The target is FliS from Pseudomonadota, a flagellar chaperone that holds flagellin before its export from the cell. The site considered here is mostly helical, with a stretch of alanines and larger hydrophobic side chains bordered by polar and charged ones.

Target sequence: MSSSTTYRTSMFDGPAAMDWLAPGWRALRLYGKRARQAIEAGDGPTKIDMIMRAQTLLGTMSGIAQSGEEAQLGAALQTIYTALMFCLLRANAQNNAAALEDYDRALAQLDRDMRSNLPTQDAA

The starting design is a three-helix minibinder of 67 residues: LGLWEWVLNILREAKEDAEKTMPDSVRDKAVSRLQKAIEWTERLLKEFGVKPDQDFSVLLRKLRERR

Backbone model:
């Protein structure tokens, strides 16, 4: 069994790649919260580290969205990720903790909206 | 307020910042990419009848209804 071949194929499969959207958004939220805490504590190095991690992950997620088969959904996600990227840049440049709260609220909204549109069976 | 209004606000502010602060060598490309992102967002919302103050879920639902 070759894990490298399977790994490479799974990483770029459209449906399989979408299965990790929620973990990705969770990581973006974690980095944003830690950057906010670092700003409030005056910890510039941690702020920069967390924002750089968030930006790197956004770049990865944007590339996956661009390579997906649903072009309009991919474009919509890329636009959202671009807005998140500039929000991080502004928060970093201005030490603006409130911008990171808006960033987190946007990610929470995105996750909530995506879940509400998945095919589910409501018990009620 | 809504996600799309927030997105558009951020993109427009980023474009203004790029116009004011970026070196000439990269400014036109950055502004063009930001303007395209704004126009693409507005076109998608208009095409599916989604207002900027509405949620992402409204767009998702309309995308699934149209093919």
């Amino acid at each position: 069994m070759s894990s490298s071949t399977t790994y490479r194929t799974s990483m770029f499969d459209g449906p399989a790649a979408m299965d990790w959207l929620a973990p990705g958004w969770r990581a973006l939220r974690l980095y944003g919260k830690r950057a906010r805490q670092a700003i409030e504590a005056g910890d510039g190095p941690t702020k920069i580290d967390m924002i750089m991690r968030a930006q790197t992950l956004l770049g990865t997620m944007s590339g996956i969205a661009q390579s997906g088969e649903e072009a309009q959904l991919g474009a919509a996600l890329q636009t959202i990720y671009t807005a998140l990227m500039f929000c991080l840049l502004r928060a970093n440049a201005q030490n603006n903790a409130a911008a990171l709260e808006d960033y987190d609220r946007a990610l929470a909204q995105l996750d909530r909206d995506m879940r509400s549109n998945l095919p589910t069976q409501d018990a009620a | 307020l809504g996600l799309w209004e927030w997105v558009l606000n951020i993109l427009r502010e980023a474009k203004e910042d790029a116009e004011k602060t970026m070196p000439d060598s990269v400014r036109d490309k950055a502004v063009s990419r930001l303007q395209k992102a704004i126009e693409w967002t507005e076109r998608l919302l208009k095409e599916f009848g989604v207002k900027p103050d509405q949620d992402f879920s409204v767009l998702l639902r309309k995308l699934r209804e149209r093919r």

All the structures and binding effects described here are computed, not measured. Each round makes one replacement in the template, meaning the best design so far, and ranks the variant against it.

Round 1 tries I10Y in the binder's first helix, where isoleucine rests against the target's A83 and F86. Checked in silico, it looks like a wash. The tyrosine meets target C87 instead, while binder L11 and A37 pick up contacts with target A83 and T82, respectively. The larger ring seems to rearrange the packing without improving it, so the template keeps I10.

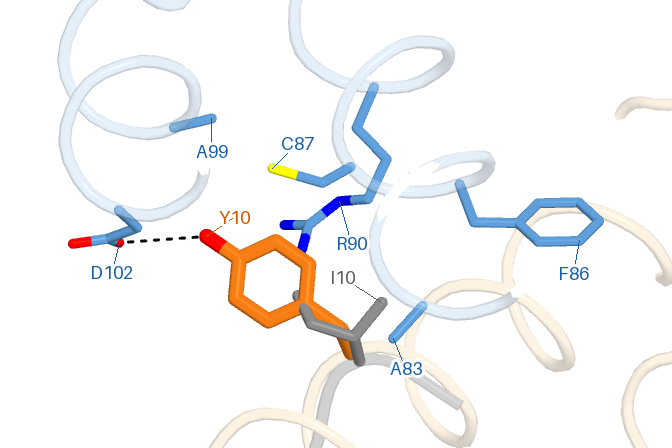
I10Y near target A83, F86 and C87, with the old side chain in gray, the new one in orange and target residues in blue. Here and below, any dashes link polar atoms that lie close in one sampled model; the text goes by what most predictions agree on, which may be fewer bonds.

Round 2 makes R64K in the third helix, where arginine donates a hydrogen bond to the backbone of target N117. Per the model, the replacement probably does not alter affinity. The variant cannot be placed reliably on the target, so what the lysine touches is unknown, and R64 stays.

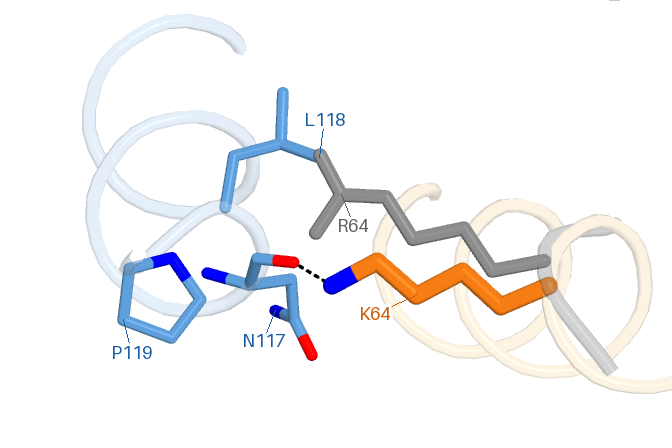
R64K beside target N117, L118 and P119.

In round 3, E13K reverses the charge of a first-helix glutamate that forms a salt bridge with target R90. Introduced into this binder, it is predicted to be a neutral change. There is no trustworthy structure for the variant, but lysine cannot pair with arginine as glutamate does, which suggests the bridge contributes little overall. The template is unchanged.

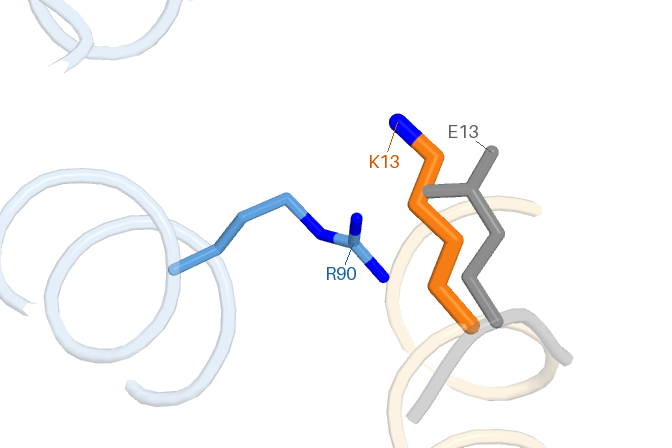
E13K laid onto the earlier design's pose, next to target R90.

Round 4 tests F48Y, adding a hydroxyl to a second-helix ring that lies against target Q72. For binding, the computed effect is neutral. Tyrosine leans on the same glutamine, so the shared ring probably does the same job in both versions, and F48 is retained.

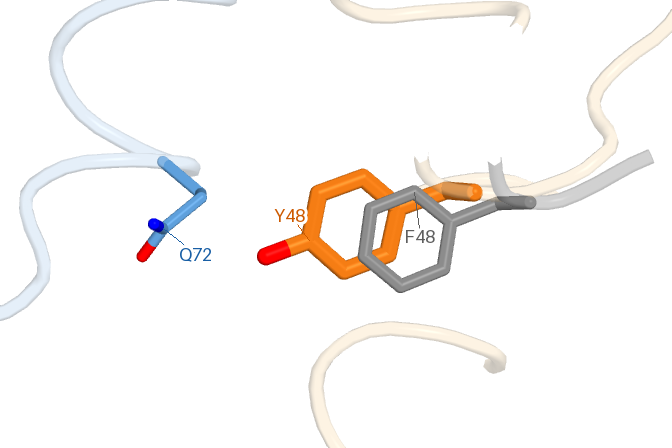
F48Y alongside target Q72.

Round 5 brings T41L, also in the second helix, where threonine touches target T79. With the template as the point of comparison, the predicted outcome is a wash. The modelled complex is too uncertain to show how the larger, nonpolar leucine sits, and the replacement is set aside.

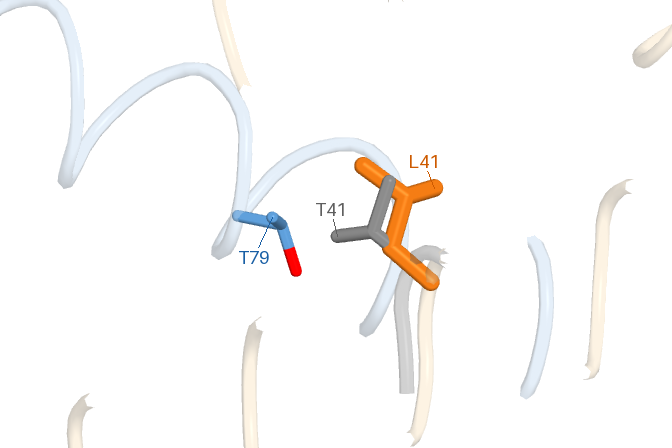
T41L and the neighboring target residue T79.

Round 6 returns to the first helix with W6L. The tryptophan lies across target A83, L84, C87 and A106. In silico, this looks like a large upgrade, and the variant becomes the template.

Leucine settles against target R105 and A106, and the surrounding interface adjusts. Binder L1 gains a backbone hydrogen bond to target Q109, binder W4 reaches target T79, and binder I10 reaches target D102. Binder V7 leaves target A83, and binder R64 gives up its bond to target N117. A plausible reading is that the bulky indole keeps the helix from seating well, even though it touches a broad patch.

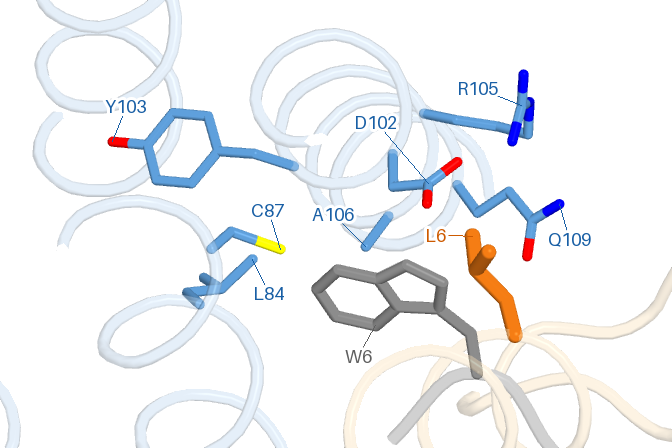
W6L among target L84, C87, D102, R105 and A106.

Round 7 makes A14S, two turns along the same helix, where alanine sits against target F86. The model says this probably boosts affinity by a wide margin, and S14 joins L6 in the template.

Serine keeps the F86 contact and adds a hydrogen bond to target R90. Meanwhile binder D17 loses its salt bridge to that arginine, and binder W4 and V7 lose touch with target T79 and I80, respectively. The likely advantage is that serine is small enough to fit beside the aromatic ring while offering the arginine an oxygen.

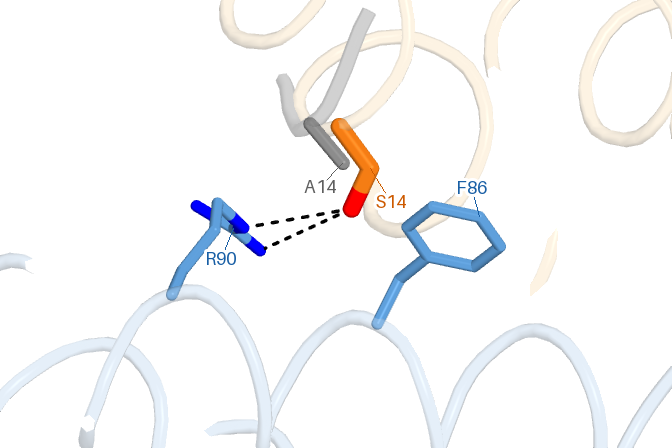
A14S with target F86 and R90.

In round 8, L6F puts a phenylalanine where leucine contacts target R105 and A106. In this binder, it is a major setback for predicted binding, so L6 stays. The ring touches target D102 and A106. Binder V7 and F56 gain some packing, but binder I10 parts from D102 and the hydrogen bond from binder S14 to target R90 disappears. Taken with tryptophan, this suggests that a rigid aromatic group here shifts the first helix out of its preferred position.

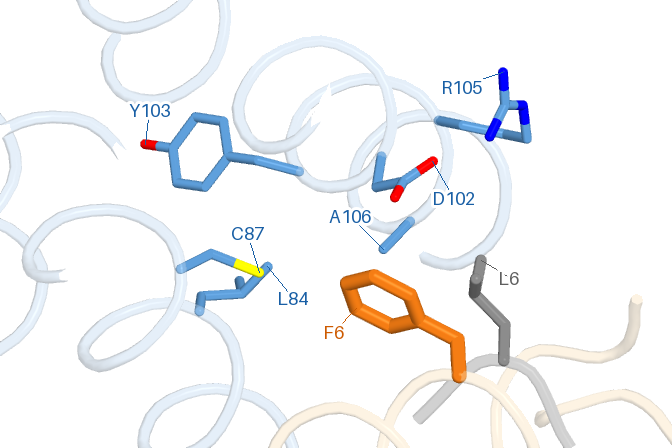
L6F surrounded by target L84, C87, D102, Y103, R105 and A106.

Round 9 tries L11P at a first-helix leucine that nestles against target T82 and A83. For binding to the target, it is computed to be strongly detrimental, and L11 is kept. No dependable binding arrangement emerges. Proline lacks the backbone NH that a helix uses for hydrogen bonding, so it probably distorts the helix as well as removing the leucine's packing.

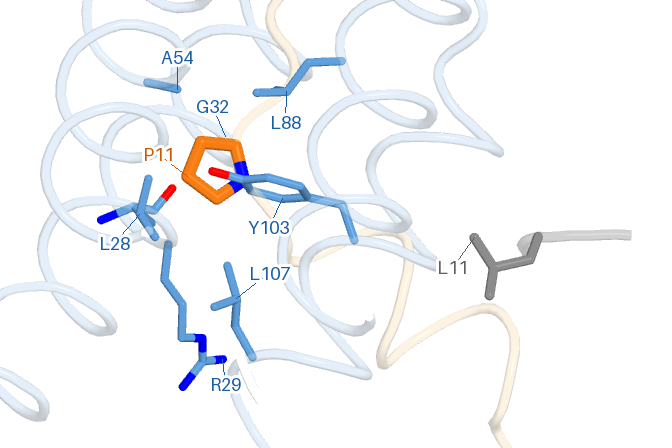
L11P laid onto the earlier design's pose, with target L28, R29, G32, A54, L88, Y103 and L107.

Round 10 tests W40T in the second helix. The tryptophan, which contacts target A75 in the starting design, lies against target T79 in the current template. Relative to that template, the predicted binding outcome is a gain, and T40 is carried forward.

Threonine still touches T79, and its binder neighbor T41 now forms a hydrogen bond with that same residue. Binder W4 and F48 lose their respective contacts with target A76 and Q72. The smaller side chain may let the second helix sit where the hydroxyls of binder T41 and target T79 can pair.

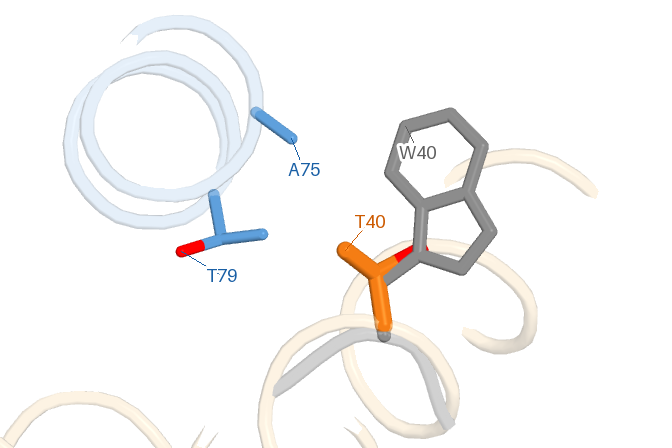
W40T near target A75 and T79.

Round 11 makes L3I near the start of the first helix, where leucine touches target A106. Checked computationally, it looks like a tie, and L3 remains. Isoleucine reaches target A106, Q109 and L110, and binder V7 and F56 add packing, but hydrogen bonds from binder L1 to target Q109 and from binder S57 to target D113 are lost. The gains and losses may simply cancel.

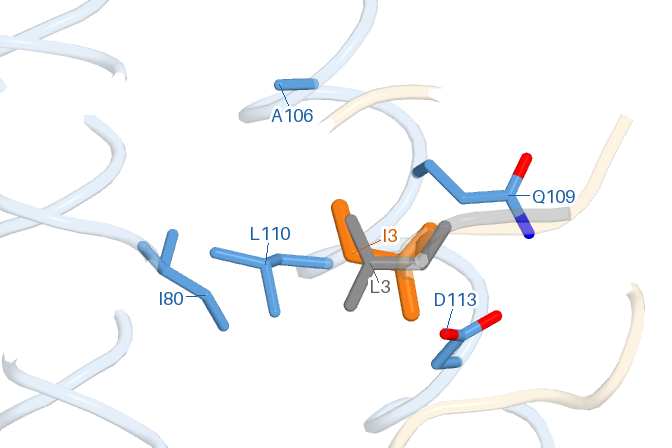
L3I among target I80, A106, Q109, L110 and D113.

In round 12, L3K swaps that same leucine, next to target A106, for a positively charged side chain. According to the model, this probably lowers affinity, and the template keeps L3. Lysine lies along target Q109 and brings its charge near target R112. Despite some new packing elsewhere, binder L1 loses its backbone bond and binder F56 comes away from target L73 and L77. Charge repulsion and poorer hydrophobic packing could explain why lysine fares worse than leucine or isoleucine.

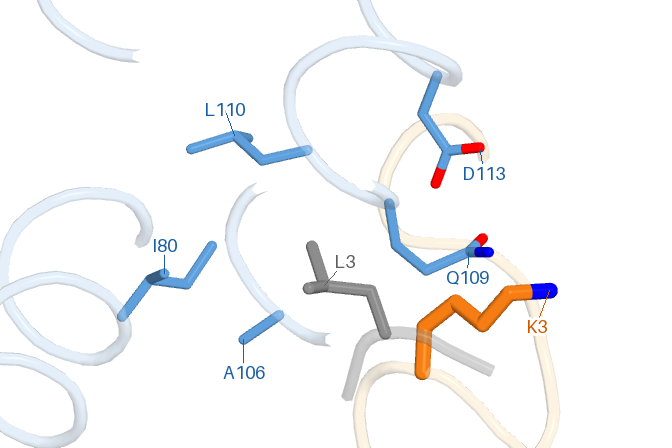
L3K among target I80, A106, Q109, L110 and D113.

Round 13 applies I10V, trimming a side chain that now contacts target A83, C87 and D102. Introduced here, it is expected to leave binding about the same. Valine reaches the same partners, so isoleucine's extra carbon appears dispensable. The template holds on to I10.

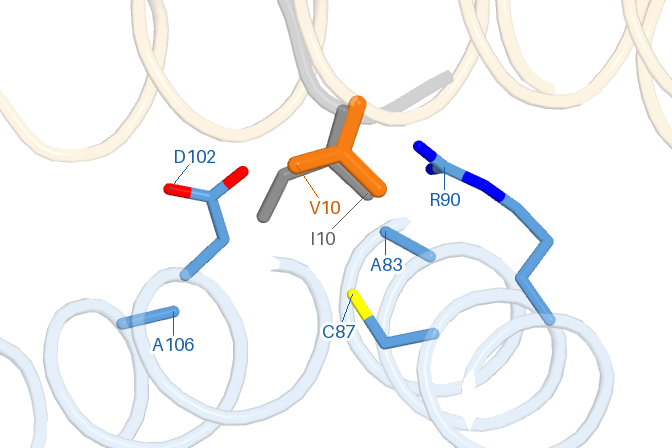
I10V with target A83, C87, R90, D102 and A106.

Round 14 tries L1Y at the binder's N-terminus, which makes a backbone hydrogen bond to target Q109. For modelled binding, the replacement is neutral, and it is not adopted. Tyrosine preserves the bond, as seems reasonable for an interaction that does not use this residue's side chain.

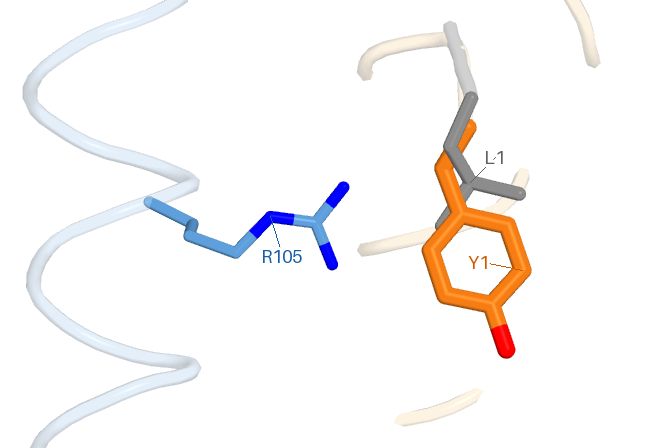
L1Y in the vicinity of target R105.

Round 15 makes R33K in the second helix, where arginine only grazes target T82 and F86. Against the template, the computed outcome is a draw. Lysine rests more fully on T82, but that contact apparently adds little, and R33 stays.

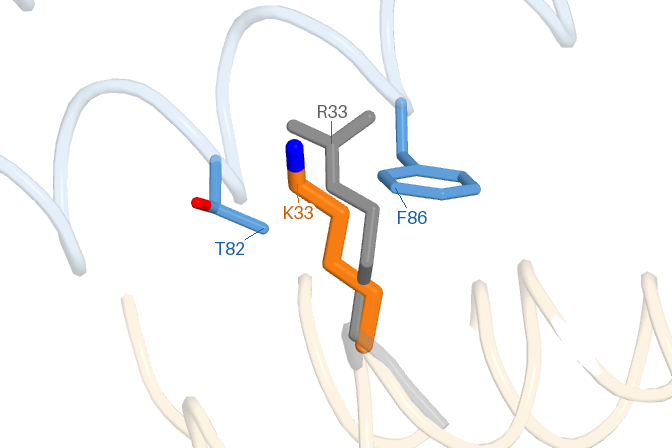
R33K beside target T82 and F86.

Round 16 revisits R64K in the current template, where the arginine just brushes target F12. The in silico check shows no clear difference. Lysine makes only glancing contact with target G14 and L118. Both side chains seem too peripheral to matter much, and the template is left as it is.

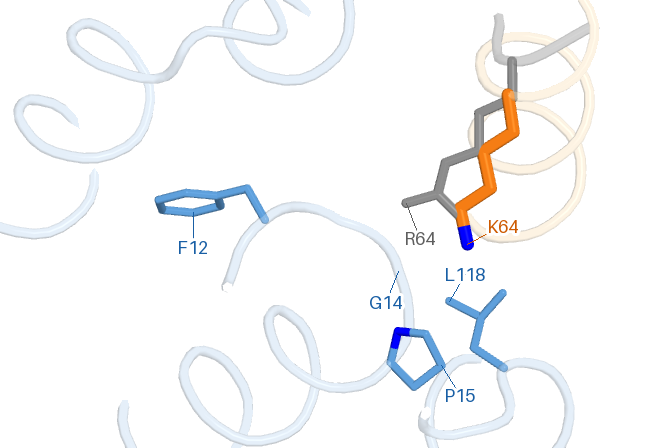
R64K near target F12, G14, P15 and L118.

In round 17, R33L removes the charge from the arginine that skims target T82 and F86. Per the model, affinity probably does not change. Leucine scarcely reaches T82, which, together with the lysine result, suggests that this position needs no positive charge. The template retains R33.

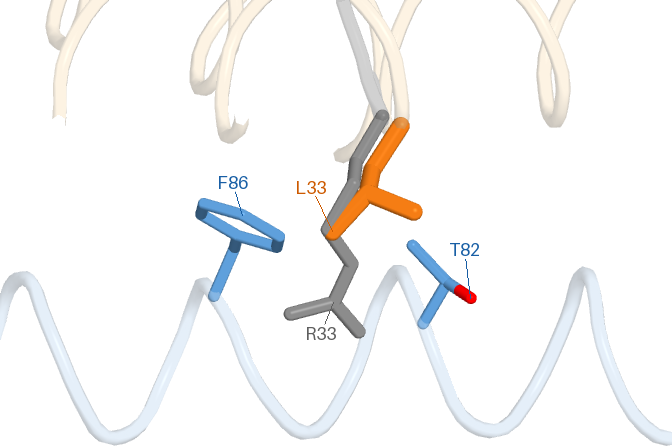
R33L beside target T82 and F86.

Round 18 tests D17N in the first helix, where aspartate now lies against target R90 and accepts a hydrogen bond from target Q94. In this binder, the change is predicted to be neutral, so D17 remains. Asparagine keeps the R90 contact without the Q94 bond, implying that neither that bond nor the negative charge is essential.

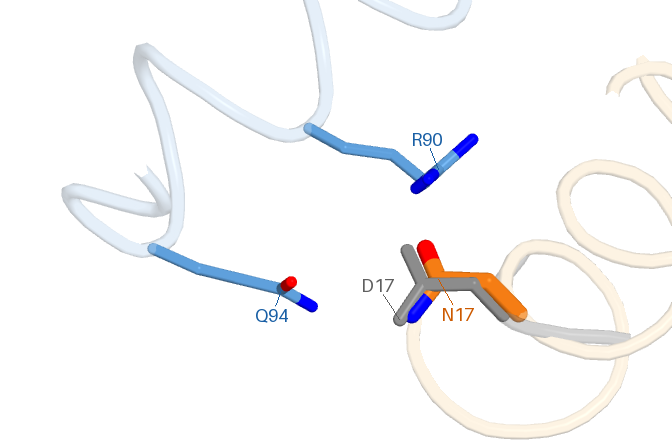
D17N with target R90 and Q94.

Round 19 makes L6M at the leucine that sits against target R105 and A106. For binding to the target, the prediction is neutral, and L6 is kept. Methionine holds those contacts and extends to target Q109. Binder E47 gains a hydrogen bond to target Q72 and binder F48 touches it again, while binder L1 loses its backbone bond. A flexible, nonaromatic chain seems to fit where the rings fit poorly.

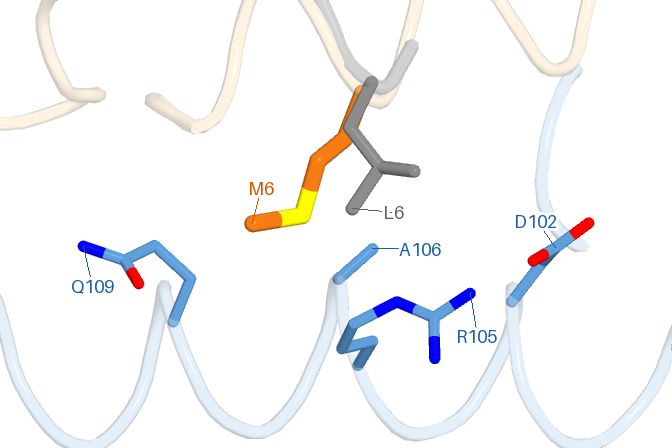
L6M among target D102, R105, A106 and Q109.

The best design overall carries W6L, A14S and W40T. It ranks far above the start in predicted binding, and its interface is modelled with confidence.

Its sequence is: LGLWELVLNILRESKEDAEKTMPDSVRDKAVSRLQKAIETTERLLKEFGVKPDQDFSVLLRKLRERR

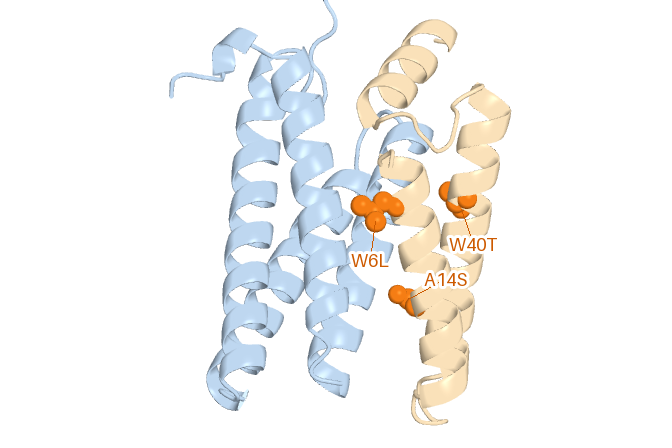
The whole final complex, with the target in pale blue, the binder in pale orange and the side chains from W6L, A14S and W40T as orange spheres.

What does FliS want from a binder? The predictions respond most strongly to the binder's first helix. At position 6, facing target R105 and A106, they favor leucine or methionine over an aromatic ring. At position 14 they favor serine over alanine, probably because it can both touch target F86 and bond to target R90. Position 3 does well with leucine or isoleucine, and leucine is worth keeping at position 11, although only proline is compared with it. On the second helix, they prefer threonine to tryptophan at position 40, opposite target T79.

The modelled interface also rests on binder F56, set among target L73, L77, I80, L110 and M114, and on binder S57, which hydrogen-bonds to target D113 and N117. Binder M22, A30 and L34 gather around target F86. None of these binder positions is varied, so their importance is inferred from structure alone. Binder positions 1, 10, 13, 17, 33, 41, 48 and 64 tolerate the replacements tried, though 13, 41 and 48 are tested only in the starting design.

The things to avoid, by these predictions, are aromatic bulk at binder position 6, tryptophan at 40, proline in the helix at 11, and lysine at 3, where its charge approaches target R112. They favor an intact first helix with medium-sized hydrophobic side chains and a small hydroxyl group within reach of target R90.